Engineer: The target is FAM136A from Eimeriidae: MASLEETAKVFQGKFESMIRDITILSLPMQKKAFQCCVSCFDSHKGEPENIAECIGQCHEPSQAFNRVLQREVEGLQTTIESCQKICFNRIAPKLESASSQREKTALEEEKDACFVQCFNNGIPVIAEISGRLRRRVAN
The starting nanobody, numbered sequentially along its chain, is: QVQLVESGGGLVQPGGSLRLSCAASRSTLRTYDAGWYRQAPGKERESVASHGIFGFIDYADSVKGRFTISRDNAKNTVYLQMNSLKPEDTAVYYCTTKSFGGPDPSWGQGTQVTVSS

Analyst: All structures and binding outcomes here come from computed predictions, not measurements.

Engineer: Is F54L, in the binder's CDR2, a gain or a loss?

Analyst: A predicted loss. F54 rests against the target's F11, F15, L76, Q77 and I80, while leucine leaves no reliable pose. This largely hydrophobic patch may need a broad ring.

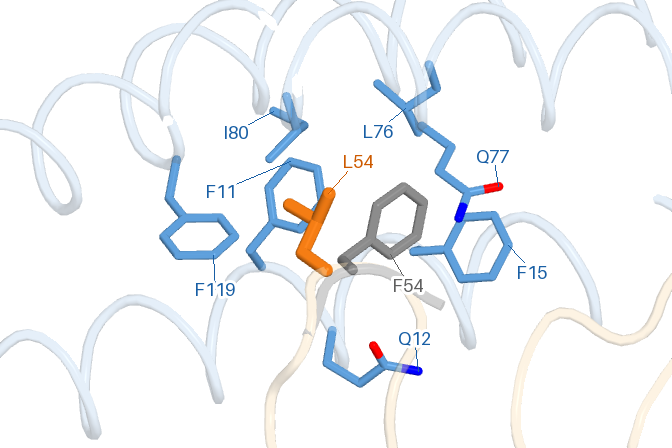
F54L overlaid on the earlier pose near target F11, F15 and L76, with the old side chain gray, the new orange and target residues blue. In every panel, a dashed line is a polar contact in that particular model; the text counts only contacts that most of the models share.

Engineer: Does F100G, in CDR3, raise, lower or preserve binding?

Analyst: It lowers predicted binding. F100 lies against the target's Q70 and V73. Glycine has no side chain to supply that packing, and the pose becomes uncertain.

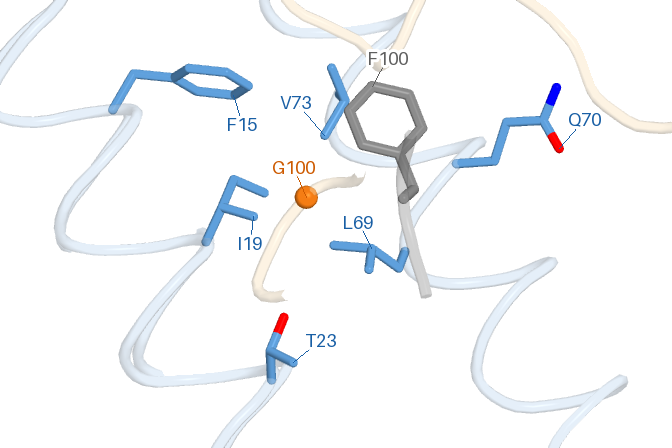
F100G overlaid on the earlier pose near target Q70 and V73.

Engineer: Could F100L boost binding?

Analyst: Yes, it is expected to. Leucine keeps the target's Q70 and V73 and adds I19 and L69, which suggests a good fit among these aliphatic side chains. This becomes the best design so far.

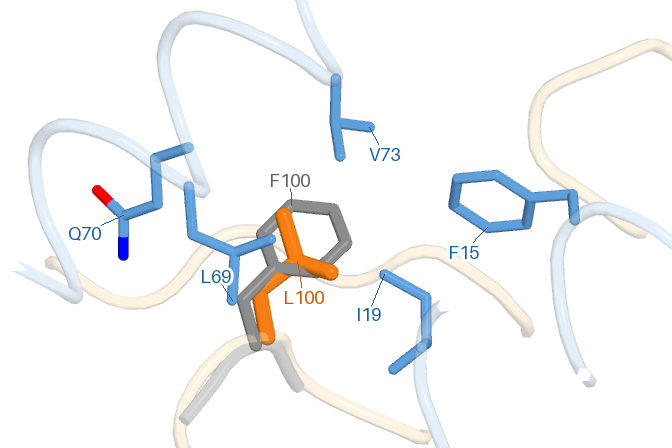
F100L beside target I19, L69, Q70 and V73.

Engineer: Building on that, is A34V+F56I+G101Q a gain or a loss?

Analyst: A predicted gain, and all three carry forward. In CDR3, G101 only grazed the target's N66 and L69, whereas glutamine packs against L69 and hydrogen-bonds to T23. In CDR2, I56 keeps target A8 but loses K9. Position 34, in CDR1, makes no lasting contact either way.

The pose also shifts. Binder Y32 leaves target F15, E16 and I19, while binder R30 gains a backbone hydrogen bond to Q77 and T31 a hydrogen bond to Q70. No single substitution can be credited.

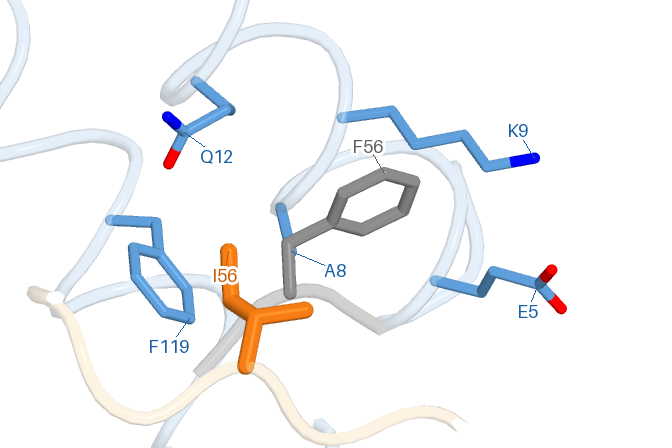
F56I near target A8, K9 and Q12.

Engineer: What does R30D+T31V+F54Y do to binding?

Analyst: It sharply lowers predicted binding, leaving no dependable pose. R30D reverses a charge near the target's acidic E81, T31V removes a hydroxyl where threonine bonded to target Q70, and F54Y adds one at the hydrophobic patch. Any of these could contribute.

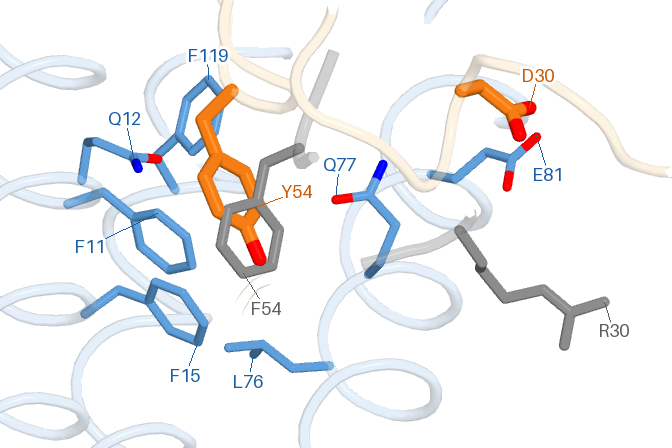
F54Y and R30D near target F11, F15, Q77 and E81.

Engineer: Could Q101F strengthen binding?

Analyst: No, it is predicted to weaken it. Phenylalanine still touches target L69 but cannot hydrogen-bond to T23, a plausible cause. Binder T31 also loses target V73, though binder D58 gains a salt bridge with K9.

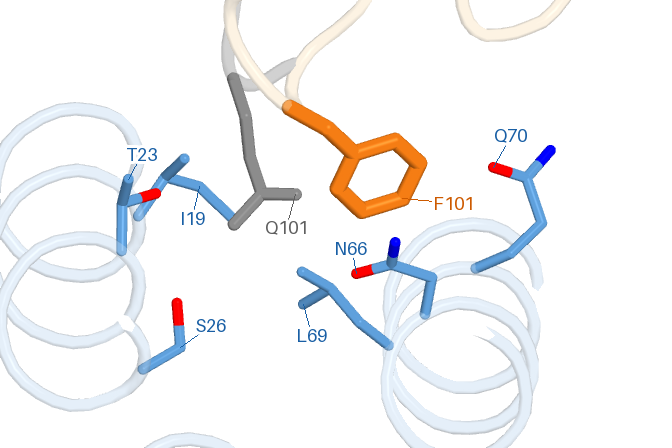
Q101F near target T23 and L69.

Engineer: Is I56V a gain or a loss?

Analyst: Seemingly neither, a predicted wash. Valine keeps target A8 and adds Q12, so a smaller branched side chain appears sufficient. Binder D58 pairs with target K9 but also nears the like-charged E5. The best design so far retains I56.

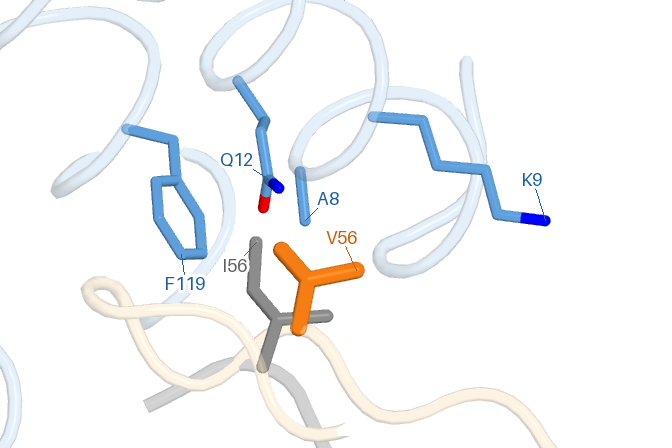
I56V near target A8 and Q12.

Engineer: Does L100Y raise, lower or preserve binding?

Analyst: It roughly preserves predicted binding. In the shifted pose, leucine touches target F15 and V73. Tyrosine adds I19, L69 and Q70, with a hydrogen bond to Q70. However, binder R30 loses its backbone bond to Q77 and Q101 its bond to T23, perhaps cancelling the benefit. L100 stays.

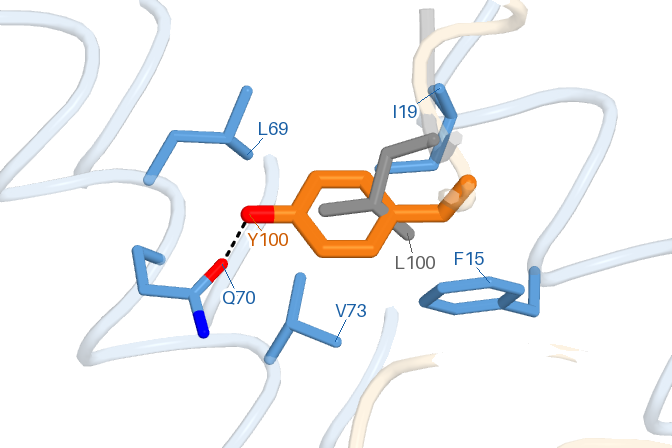
L100Y among target F15, I19, L69, Q70 and V73.

Engineer: Could I56P improve binding?

Analyst: No, the prediction is weaker binding. Proline extends the contact from target A8 to K9 and Q12, and binder D33 and F54 gain hydrogen bonds to Q12. But binder R30 loses its backbone bond to Q77, and T31 its packing against Q70. Proline's rigid backbone may seat the loops less favorably.

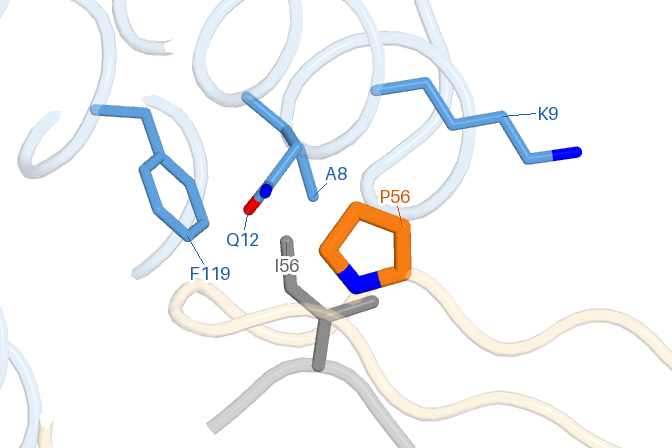
I56P near target A8, K9 and Q12.

Engineer: Is L29I, in CDR1, a gain or a loss?

Analyst: A predicted gain, making it the best design so far. Neither side chain touches the target consistently, so contacts don't explain it. Isoleucine might help shape the loop carrying binder R30 and T31.

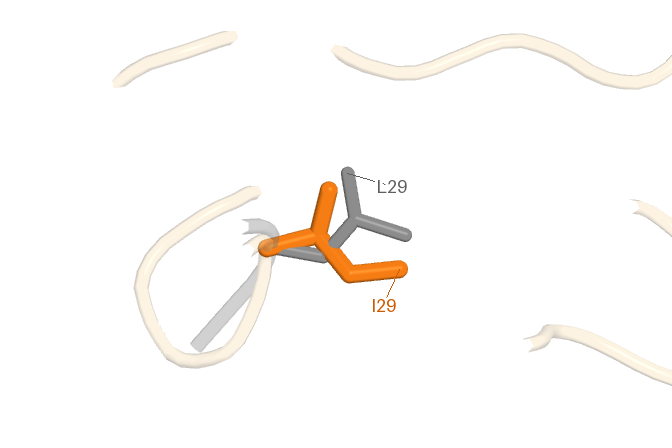
L29I, with no target residue close enough to show.

Engineer: What does F54Y alone do to that design?

Analyst: It greatly lowers predicted binding. Phenylalanine sat against target F11, F15, L76 and Q77, and tyrosine gives no trustworthy pose. Its hydroxyl may be crowded or buried without a partner. This substitution could by itself account for the R30D+T31V+F54Y result.

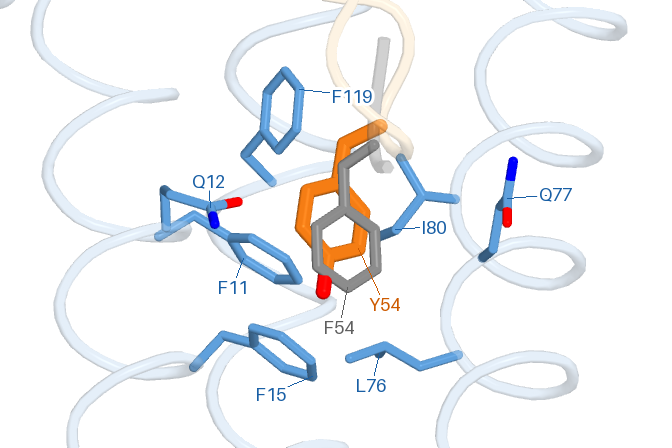
F54Y near target F11, F15, L76 and Q77.

Engineer: Could T31N+I56S+Q101F boost binding?

Analyst: No, predicted binding falls steeply and the pose is unresolved. In the binder, T31 had engaged target Q70 and V73, I56 had covered A8 and Q12, and Q101 had bonded to T23. Q101F was already unfavorable alone, and the polar replacements may cost packing too, but their shares are unknown.

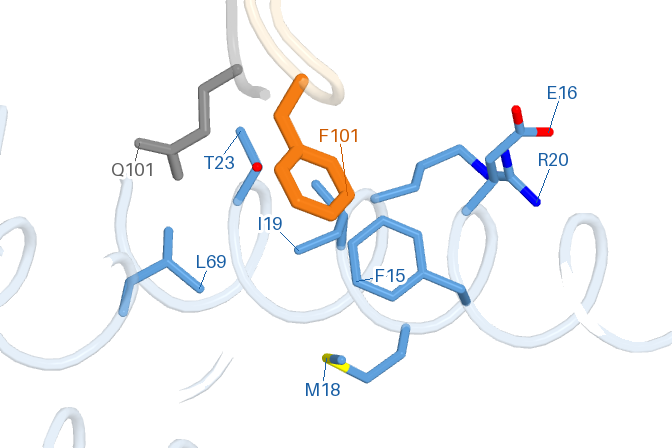
Q101F overlaid on the earlier pose near target I19, T23 and L69.

Engineer: Is F54I+I56W+Q101N a gain or a loss?

Analyst: A large predicted loss, without a settled pose. The ring facing target F11 and F15 goes, a bulky one arrives by A8, and the amide that reached T23 is shortened. Earlier variants make position 54 a suspect, but this one doesn't isolate it.

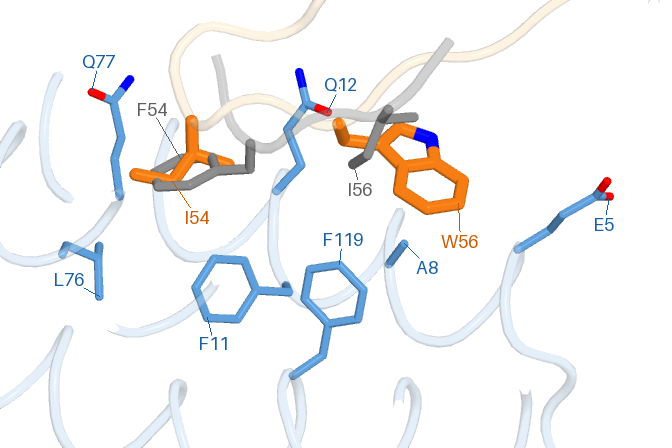
F54I and I56W near target A8, F11, Q12 and L76.

Engineer: Does T28S, in CDR1, raise, lower or preserve binding?

Analyst: It leaves predicted binding about level. Neither residue holds a contact with the target. Binder R30 loses its packing on target Q77 and its salt bridge with E81, so those may be dispensable. T28 stays.

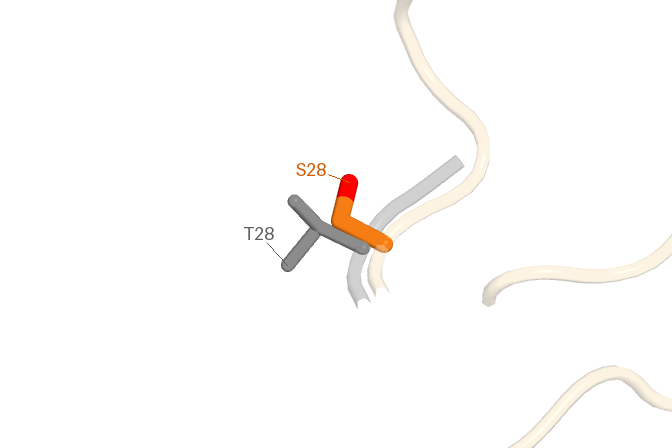
T28S, with no target residue near enough to draw.

Engineer: Could T31D+L100F+Q101F strengthen binding?

Analyst: No, it is predicted to be much weaker. Binder D31 still hydrogen-bonds to target Q70 but loses threonine's packing and brings negative charge near E74. F100 adds target I19 to F15 and V73, while F101 keeps L69 and forfeits the T23 bond. Repulsion and lost bonding may both matter, and positions 100 and 101 revisit side chains that fared worse earlier.

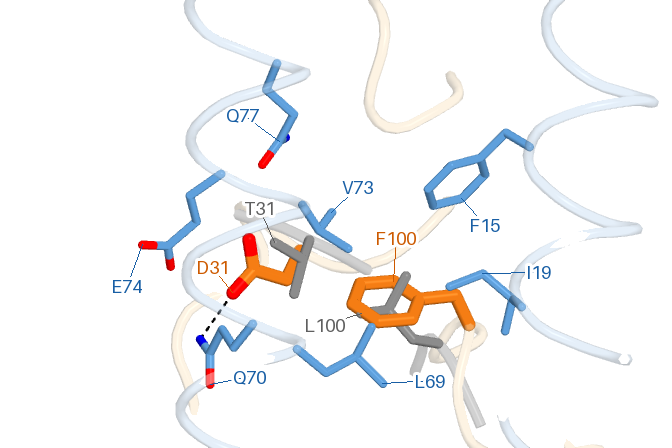
L100F and T31D near target F15, Q70, V73 and E74.

Engineer: Is R30S+I53M+F54G a gain or a loss?

Analyst: A heavy predicted loss, with no credible pose. Binder R30 had bonded to target Q77, T78 and E81, which serine is probably too short to span. I53, in CDR2, had touched target F15 and made a backbone bond to Q77. Glycine removes the F54 ring entirely. Their separate effects can't be untangled.

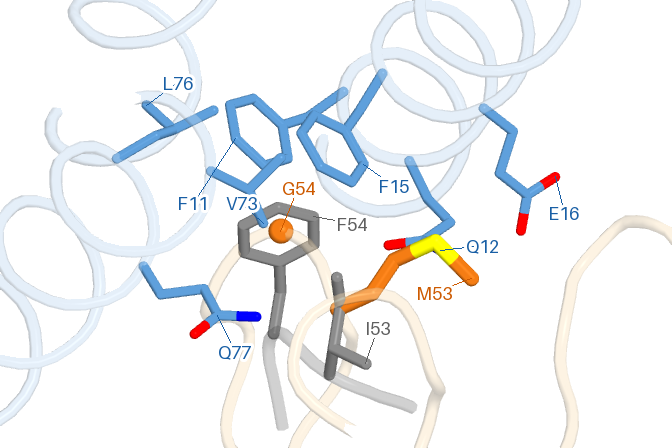
F54G and I53M near target F11, F15, L76 and Q77.

Engineer: Which design is best overall?

Analyst: The one carrying L29I+A34V+F56I+L100 in place of F100, plus G101Q. It is predicted to bind far better than the start, with moderate confidence in the interface: QVQLVESGGGLVQPGGSLRLSCAASRSTIRTYDVGWYRQAPGKERESVASHGIFGIIDYADSVKGRFTISRDNAKNTVYLQMNSLKPEDTAVYYCTTKSLQGPDPSWGQGTQVTVSS

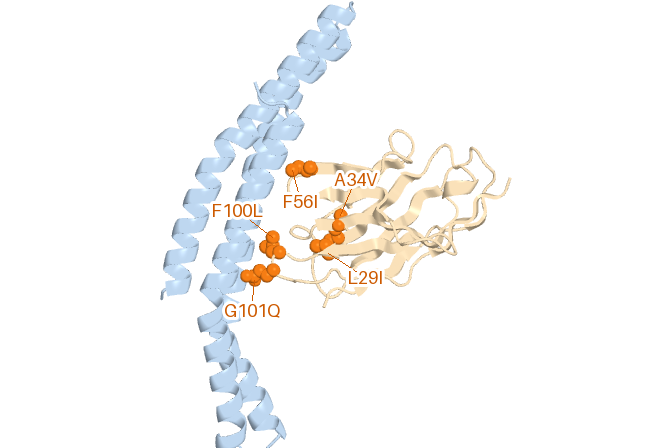
The final complex, with the target pale blue, the binder pale orange and side chains changed from the start as orange spheres.

Engineer: What does this target want from a binder?

Analyst: The predictions favor hydrophobic packing on its helices, flanked by hydrogen bonds. The clearest preference is phenylalanine at binder position 54, against target F11, F15, L76 and Q77. Position 100 suits leucine or tyrosine over target F15 and V73, position 56 isoleucine or valine by A8, and position 101 glutamine reaching T23.

Binder R30 and I53 hold target Q77, and T31 holds Q70, though none of the three was varied alone. Isoleucine is favored at 29 despite making no steady contact.

The predictions argue against leucine or tyrosine at 54, glycine at 100, proline at 56, phenylalanine at 101 and, more tentatively, acidic residues facing target E74 and E81. Extra contacts appear to offer little when they cost existing hydrogen bonds.